# An antibody Fv against a HicB-like antitoxin

The surface this antibody covers is a patch of β-strands and neighbouring loops, where aromatic side chains lie among charged ones. It belongs to a HicB-like antitoxin domain-containing protein from Companilactobacillus mishanensis. The complexes described here are computer models, and every binding outcome is a prediction drawn from them, not a measurement.

Target sequence: MKAVYPVTMIKCDRDYSPYYINIPDFDFSFHAENIVDAMETARQNICKRIMKLNREGKVIPKSNSIIPTTYQSDIITLIDIDTDKYLNLPEKKRFKVMF

Starting design: VH: QVQLQQSGPGLVKPSGTLSLTCAVSGASITSGFEWSWVRQSPGRGLEWIGGIGPSGRAYYSPSLKSRVTMSVDQPKNQFSLHLTSVTAADTAVYYCARLQTPEDYWGQGTLVTVSS VL: DIQLTQSPSSLSVSVGDRVTITCRASQAIRIFLAWYQQKPGKAPKLLLYAASKLASGVPSRFSGSGSGTDFTLTISSLQPEDFATYYCQHYLRLEFFGGGTKVEIK

Predicted complex (target, then binder):
């Protein structure tokens, strides 16, 4: 399955993981060290959540290119995902190598 | 179903080191989330102590930063808290947690008493 | 650092009452405010985040509003299980908790 979802980022005043990331379609947030790590973490966790929703027979958020305005973020981007690529990686490599 | 189980001594002498461990089941400690310690006392209420990310980097409350260390033990799927130079003001219930919206997970709490 | 001031510090109320608790931030925090419920001897439990969004499994009688510095938690019709202490929390940069509001039986 291929899709895009918006991801919002705020740069915080923290010593480590200064980026706060939110993924509105999955109602999911986390902190990251840099933008590359943020994008890769977002992609992996979106795929993981889609796979869980699919196993549970629940509705998967549709692909969404609409930019959210409610978070007043510093950075907004679209993240492409491909769940077939996620399935082809070893579980440990998905978390370790991709970040 | 993520579960957090705390362990460690409930009594620490003044000037000593408070050490607690949180064992995580139902999720990998390296899952991309931050893992936190929070404490609660009658005089100070709820107080966030710090958080540690999947890389093992920690971020601490400014008021405690000089005395606190957190670490991850990946093989055991655990994270730990060390608070040095304790005084009676550090007597509290200590919780480990994963503070992730829209869900949170908390350990059972450990009362740590600092007493001679 | 951000200070969160809750009011009132305690309430005496009856089952069925509408309960309103306020939280004021010392500086603007946009919508990055959460509400927690805690019962004696238990860990806190997330009720609301992003000022107004319900956490998983939270009854719809709980609602939140506000942005910037002034935030409100409302319980539309208090139930017996809602007697607890309520904390606001800011979570964007650092984690800051309010002093709590105890909701107790009249």
């Amino acid at each position: 399955m291929k899709a895009v979802y918006p991801v919002t980022m705020i740069k915080c005043d923290r010593d480590y993981s200064p980026y706060y990331i939110n993924i509105p379609d999955f109602d999911f947030s986390f902190h990251a060290e840099n933008i590359v790590d943020a994008m890769e973490t977002a992609r992996q966790n979106i795929c993981k959540r889609i796979m869980k929703l699919n196993r549970e027979g629940k509705v998967i958020p549709k692909s969404n290119s609409i930019i959210p305005t409610t978070y007043q973020s510093d950075i907004i981007t679209l993240i492409d995902i491909d769940t077939d690529k996620y399935l082809n990686l070893p579980e440990k490599k998905r978390f370790k190598v991709m970040f | 179903q993520v579960q957090l189980q705390q362990s460690g001594p409930g009594l620490v002498k003044p000037s000593g080191t408070l050490s607690l461990t949180c064992a995580v089941s139902g999720a990998s400690i390296t899952s991309g989330f931050e893992w936190s310690w929070v404490r609660q006392s009658p005089g100070r209420g709820l107080e966030w102590i710090g958080g540690i990310g999947p890389s093992g980097r920690a971020y601490y409350s400014p008021s405690l930063k000089s005395r606190v260390t957190m670490s991850v033990d990946q093989p055991k799927n655990q994270f730990s808290l060390h608070l040095t130079s304790v005084t009676a003001a550090d007597t509290a219930v200590y919780y480990c947690a994963r503070l992730q919206t829209p869900e949170d997970y908390w350990g059972q709490g450990t009362l740590v008493t600092v007493s001679s | 650092d951000i200070q969160l001031t809750q009011s009132p510090s305690s309430l005496s109320v009856s089952v069925g009452d509408r309960v309103t608790i306020t939280c004021r931030a010392s500086q603007a925090i946009r919508i990055f405010l959460a509400w927690y419920q805690q019962k004696p001897g238990k860990a806190p439990k997330l009720l609301l985040y992003a000022a107004s969004k319900l956490a998983s499994g939270v009854p719809s009688r709980f609602s939140g509003s506000g942005s910037g510095t002034d935030f409100t938690l409302t319980i539309s019709s208090l139930q017996p299980e809602d007697f607890a202490t309520y904390y606001c929390q800011h979570y964007l940069r650092l984690e800051f908790f309010g002093g709590g509001t105890k909701v107790e039986i009249k």

Antibody residues are marked HC (heavy chain) or LC (light chain), and unmarked residues belong to the target. Numbering runs sequentially along each chain rather than following an antibody scheme.

At the start, the heavy chain meets Arg14 and Tyr16 in one loop, along with Asp27, Phe28 and Glu33. The light chain covers Ile10, Tyr20 and His31 on the strands, shares Arg14 and Asp27, and reaches Tyr71 and Gln72. Each candidate is made from the best design so far and compared with it.

## 1. HC arginine 57 to serine

HC Arg57, in CDR-H2, packs against Tyr16 and forms a salt bridge with Glu33. With serine in its place, predicted binding is essentially unchanged, and the starting design is kept.

Serine still touches Tyr16 but loses the salt bridge. That charge pair seems to contribute little, as is common when water competes for both partners.

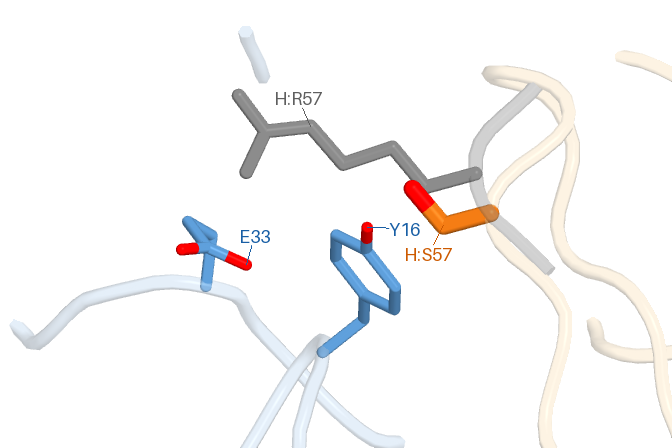
HC arginine 57 to serine beside target Tyr16 and Glu33, with the old side chain in gray, the new one in orange and target residues in blue. These views use one predicted model apiece and draw its polar contacts as dashes; a bond that most other predictions lack is treated as absent in the text.

## 2. LC arginine 30 to histidine

In CDR-L1, LC Arg30 donates a hydrogen bond to the backbone of Gln72. The histidine candidate comes out behind in the prediction and is dropped.

It has no reliable modelled pose, so its contacts cannot be read. Histidine is shorter than arginine and mostly neutral, and either difference could matter.

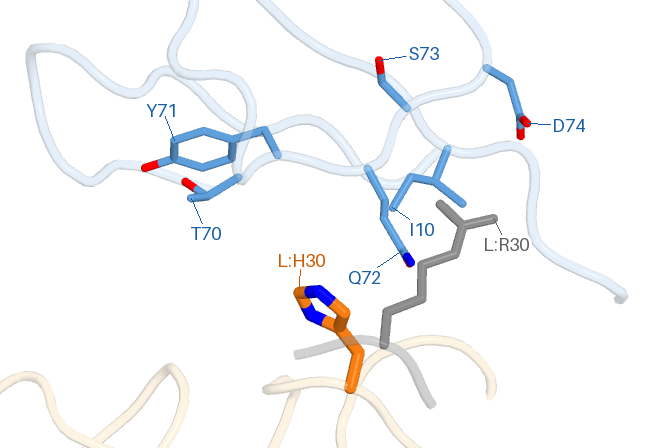
LC arginine 30 to histidine, with target Ile10 and the stretch from Thr70 to Asp74.

## 3. HC glycine 32 to alanine and glutamate 34 to lysine

Both positions lie in CDR-H1, where HC Gly32 grazes Phe30 and HC Glu34 forms a salt bridge with Arg14. Predicted binding is reduced, and neither mutation is kept.

The model cannot place this candidate with confidence. Lysine would bring a positive charge toward Arg14, while alanine could restrict a loop that relies on glycine's flexibility. The two effects cannot be separated here.

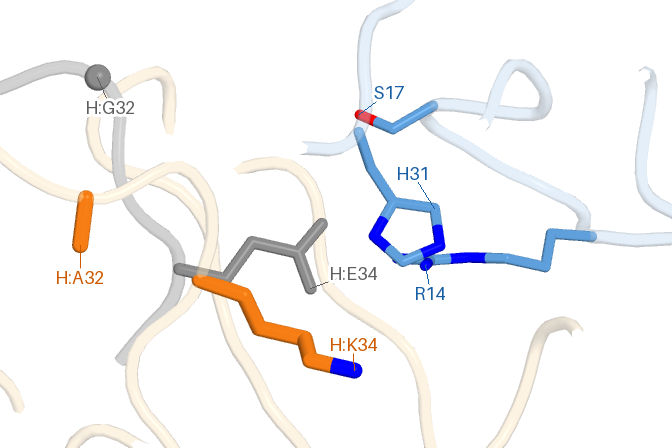
HC glycine 32 to alanine and glutamate 34 to lysine, laid onto the earlier design's pose near target Arg14, Ser17 and His31.

## 4. HC arginine 57 to phenylalanine and LC arginine 30 to glutamate

This candidate replaces two arginines, the HC one contacting Tyr16 and Glu33 and the LC one bonding to the Gln72 backbone. It is inferior by the score, so both arginines stay.

No dependable pose emerges. Glutamate cannot donate the backbone hydrogen bond, and it reverses the charge at a position already sensitive to histidine. That makes it a plausible cause, although the phenylalanine may contribute too.

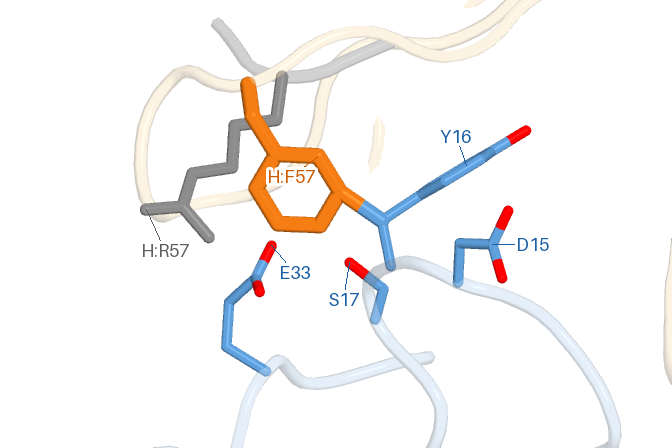
HC arginine 57 to phenylalanine, with target Asp15, Tyr16, Ser17 and Glu33.

## 5. LC tyrosine 91 to asparagine

LC Tyr91, in CDR-L3, makes only glancing contact with Tyr20 and His31. The asparagine version falls behind in the prediction and is set aside.

Its placement on the target is uncertain, and such light contacts hardly explain the result. The ring may help support the neighbouring loops, a job that a small polar side chain would do poorly.

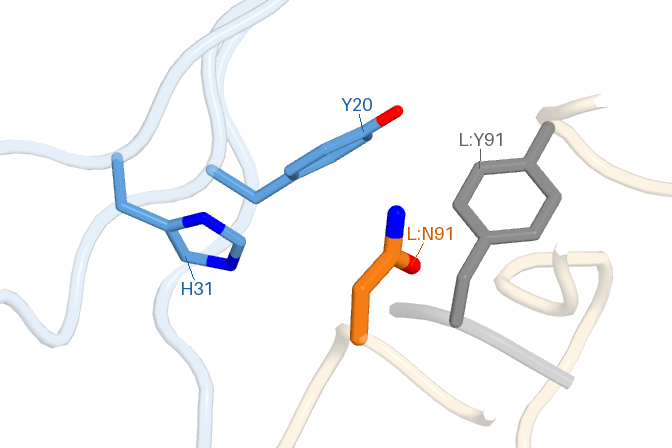
LC tyrosine 91 to asparagine, near target Tyr20 and His31.

## 6. HC proline 102 to alanine and LC arginine 93 to tyrosine

HC Pro102, in CDR-H3, rests against Asp27. LC Arg93, in CDR-L3, packs against Asp13 and Arg14 and hydrogen-bonds to the Asp13 backbone. Together the mutations reduce predicted binding, and the starting design stands.

The modelled complex is too uncertain to interpret. Removing proline may loosen CDR-H3, and tyrosine lacks the positive charge that could suit this aspartate-bearing target loop. Either or both may be responsible.

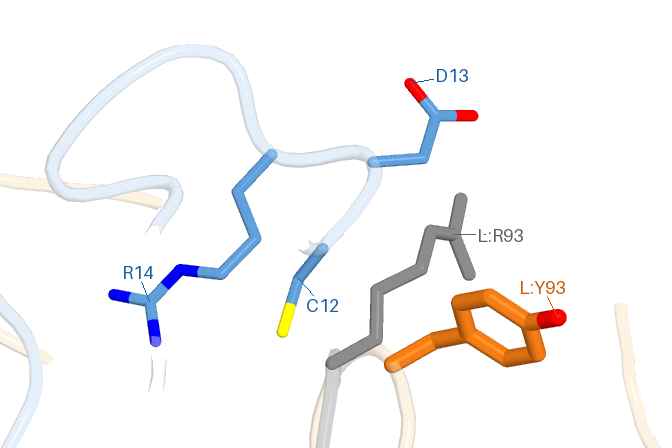
LC arginine 93 to tyrosine, laid onto the earlier design's pose beside target Cys12, Asp13 and Arg14.

## 7. HC glutamate 34 to arginine

HC Glu34, the salt-bridge partner of Arg14, now changes alone. The candidate is inferior by the score and is not carried forward.

Again the pose is unresolved, but this time one mutation is responsible. Both lysine and arginine here appear in candidates that fall behind, which suggests that a long, positive side chain is unwelcome so near Arg14.

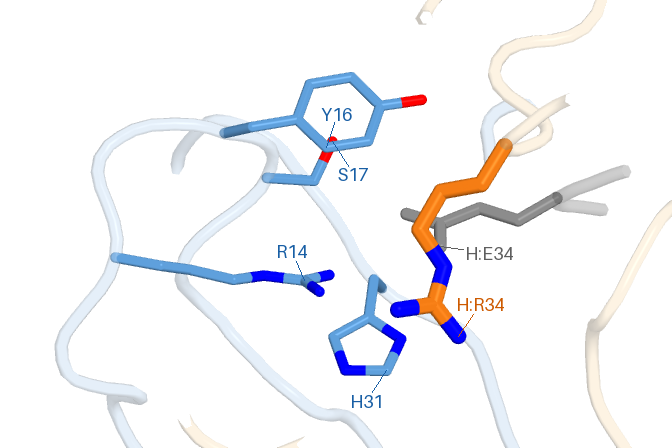
HC glutamate 34 to arginine, with target Arg14, Tyr16, Ser17 and His31.

## 8. HC tyrosine 59 to isoleucine

The ring of HC Tyr59, in CDR-H2, lies against Arg14. Isoleucine improves predicted binding, and this candidate becomes the best design so far.

The new side chain keeps the Arg14 contact and adds one with Tyr16. A smaller residue may let this target loop settle more closely against the antibody.

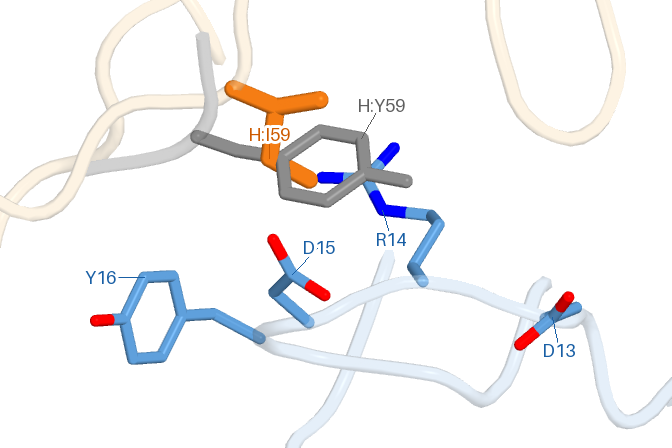
HC tyrosine 59 to isoleucine, beside target Asp13, Arg14, Asp15 and Tyr16.

## 9. HC glycine 53 to phenylalanine

HC Gly53, also in CDR-H2, has no side chain and no consistent contact with the target. The phenylalanine candidate comes out far ahead in the prediction and is carried forward, with HC Ile59 retained.

The ring packs against Pro18, His31, Ala32 and Glu33. The pose shifts, and HC Phe33 gains contacts with Phe30 and with Thr41 and Asn45 on a helix. Meanwhile, HC Ile59 leaves Arg14, and two salt bridges are lost: HC Glu34 with Arg14, and HC Arg57 with Glu33. The likely explanation is that the ring fills an empty space, and the added packing outweighs the lost charge pairs.

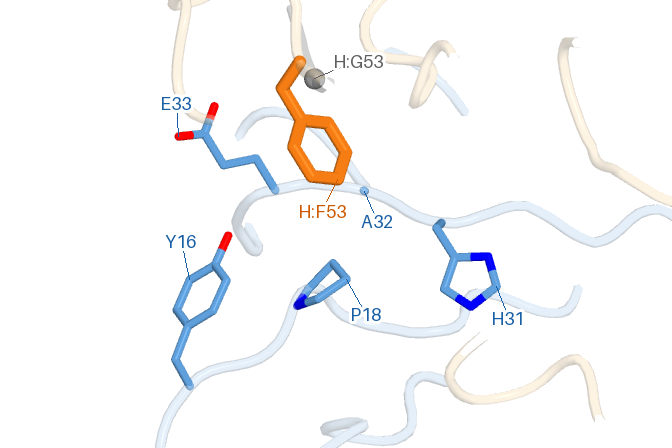
HC glycine 53 to phenylalanine, with the old binder laid onto the new pose among target Tyr16, Pro18, His31, Ala32 and Glu33.

## 10. HC serine 28 to aspartate and isoleucine 59 to serine

In the current pose, HC Ser28 of CDR-H1 touches Phe95, and HC Ile59 packs against Tyr16 and Pro18. This pair of mutations is superior by the score, and both join the best design so far.

HC Asp28 makes no lasting target contact, whereas HC Ser59 hydrogen-bonds to Arg14 and Tyr16 and packs against Arg14. The HC Glu34 salt bridge returns, HC Phe53 reaches Tyr16, and framework residue HC Lys65 pairs with Asp15, although LC Leu92 loses Cys12. A small hydroxyl side chain plausibly lets this polar loop come closer still, but neither mutation is tested alone, so the gain belongs to the pair.

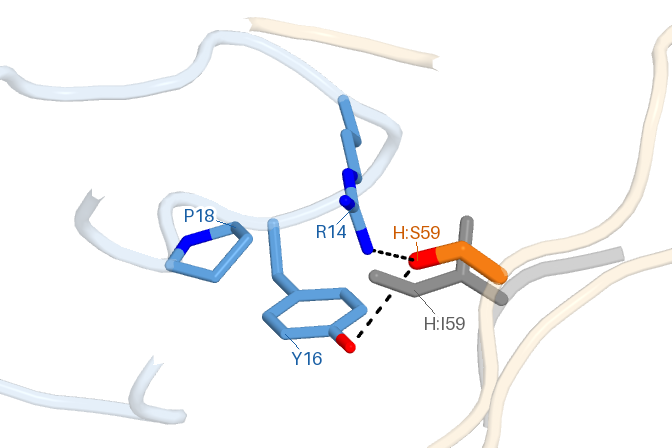
HC isoleucine 59 to serine, with target Arg14, Tyr16 and Pro18.

## 11. LC isoleucine 31 to valine

LC Ile31 sits in CDR-L1 without a steady hold on the target. Valine leaves the prediction about level, so isoleucine remains.

Valine makes no steady contact either. Elsewhere, HC Asp28 picks up Phe95 and LC Arg93 loses Cys12. Trimming one carbon from a side chain that does not engage the target appears to matter little.

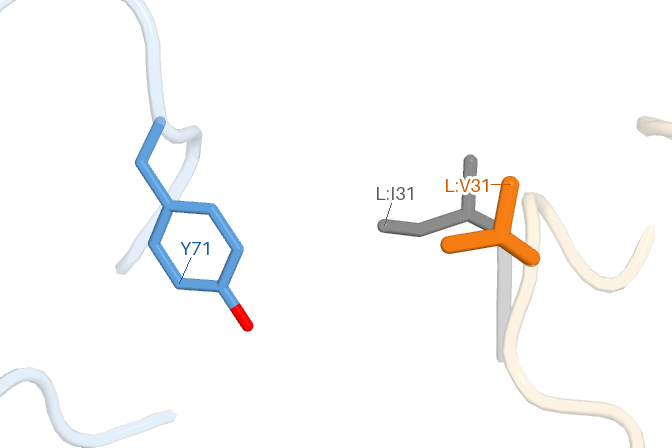
LC isoleucine 31 to valine, near target Tyr71.

## 12. HC alanine 58 to leucine

HC Ala58, in CDR-H2, only brushes Tyr16. Predicted binding is reduced with leucine, and the mutation is discarded.

Leucine touches Tyr16 no more than alanine does. HC Phe53 loses His31, HC Ser59 stops packing against Arg14, and the HC Ser31 backbone loses a hydrogen bond to Thr41. The added bulk probably disturbs the seating of its neighbours while offering nothing in return.

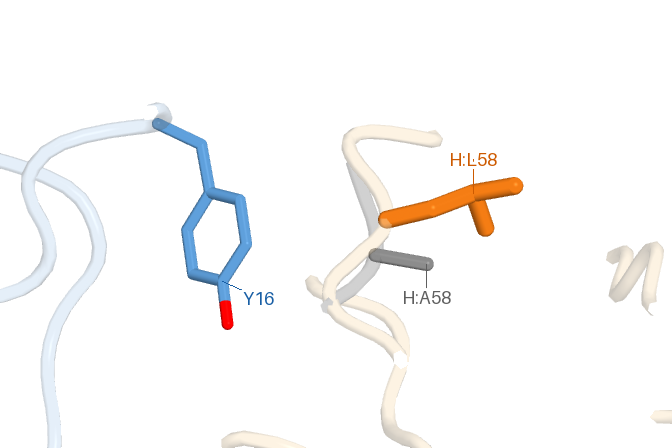
HC alanine 58 to leucine, beside target Tyr16.

## 13. HC phenylalanine 53 to methionine

HC Phe53 now contacts Tyr16, Pro18, His31, Ala32 and Glu33. With methionine, the candidate falls far behind in the prediction, so phenylalanine stays.

Methionine keeps only Tyr16. The helix contacts go too, as HC Phe33 leaves Thr41 and Asn45 and HC Ser31 loses its bond to Thr41. New contacts from HC Glu34 to Tyr16 and from HC Ser59 to the Asp15 backbone do not compensate. Taken with the glycine result, this suggests that the site needs a broad, rigid ring and that hydrophobicity alone is not enough.

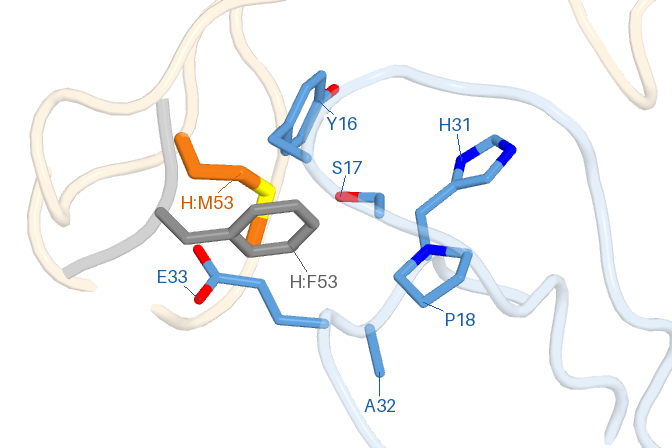
HC phenylalanine 53 to methionine, among target Tyr16, Ser17, Pro18, His31, Ala32 and Glu33.

## 14. HC phenylalanine 33 to leucine and arginine 57 to tryptophan

HC Phe33, in CDR-H1, spans Phe28, Phe30, Thr41 and Asn45, while HC Arg57 packs against Tyr16 and Glu33. Predicted binding is greatly reduced, and both mutations are left behind.

Leucine retains only Phe30, and tryptophan only Glu33. HC Ser31 lets go of Thr41, and HC Ser59 of Arg14, though HC Gln100 gains Phe28 and LC Tyr49 gains Asp27. Leucine may be too small to bridge strand and helix, but tryptophan could also crowd CDR-H2, so the cause remains open.

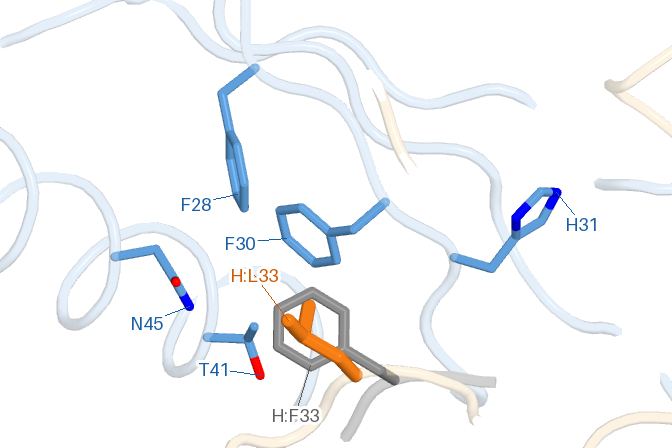
HC phenylalanine 33 to leucine, with target Phe28, Phe30, His31, Thr41 and Asn45.

## 15. LC arginine 30 to lysine

LC Arg30 still hydrogen-bonds to the Gln72 backbone. Lysine makes no clear difference to predicted binding, and arginine is retained.

Lysine has no persistent target contact, so the hydrogen bond seems dispensable in this design. The earlier results with histidine and, less conclusively, glutamate suggest that a long, positive side chain matters more, although those were tested on the starting design.

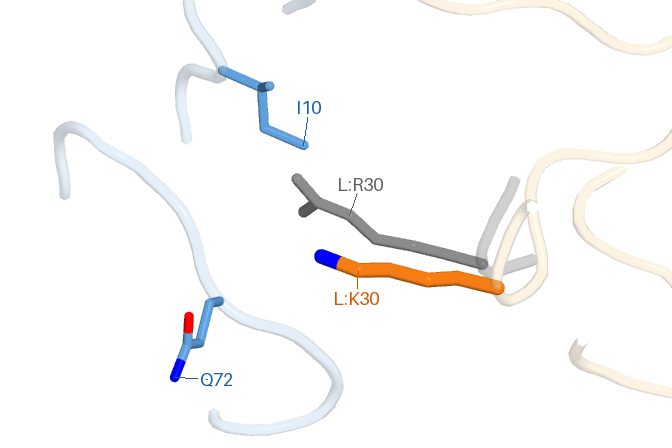
LC arginine 30 to lysine, near target Ile10 and Gln72.

## The final design

Candidate 10 is the best overall, with a confidently modelled interface and predicted binding far above that of the start. Its three mutations are all in the heavy chain: serine 28 to aspartate, glycine 53 to phenylalanine, and tyrosine 59 to serine, reached by way of isoleucine.

Final sequence: VH: QVQLQQSGPGLVKPSGTLSLTCAVSGADITSGFEWSWVRQSPGRGLEWIGGIFPSGRASYSPSLKSRVTMSVDQPKNQFSLHLTSVTAADTAVYYCARLQTPEDYWGQGTLVTVSS VL: DIQLTQSPSSLSVSVGDRVTITCRASQAIRIFLAWYQQKPGKAPKLLLYAASKLASGVPSRFSGSGSGTDFTLTISSLQPEDFATYYCQHYLRLEFFGGGTKVEIK

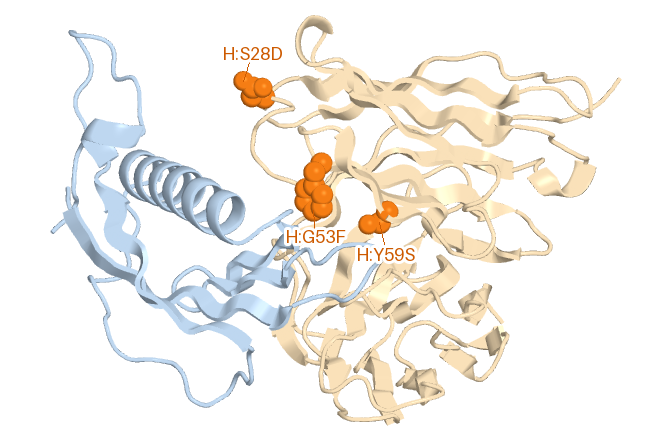
The whole final complex, with the target in pale blue, the binder in pale orange and side chains that differ from the start as orange spheres.

## What this target wants from a binder

Above all, the predictions favor an aromatic ring at HC 53, lying against Tyr16, Pro18 and the stretch from His31 to Glu33. They also support phenylalanine at HC 33, bridging Phe28 and Phe30 to the helix, though it is changed only as part of a pair. For the loop from Arg14 to Tyr16, they favor glutamate at HC 34, alanine over leucine at HC 58, and a residue smaller than tyrosine at HC 59, with serine in the best combination.

On the light chain, the predictions favor tyrosine at LC 91 and arginine or lysine at LC 30. The final model also has LC Phe32 and LC Leu92 covering Ile10 and Tyr20, HC Thr101 bonding to Ser29, and salt bridges from HC Glu103 to Arg49 and from LC Lys53 to Asp27, none of them tested by mutation. HC Pro102 and LC Arg93, changed only together, are safest left alone.

The changes to avoid are a positive charge at HC 34, loss of the ring at HC 53 or LC 91, histidine at LC 30 and, less certainly, glutamate there. Large aromatics at HC 57 appear only in pairs that fall behind, whereas serine is tolerated in the starting design. Overall, the predictions favor well-fitted aromatic packing over preserving any single salt bridge.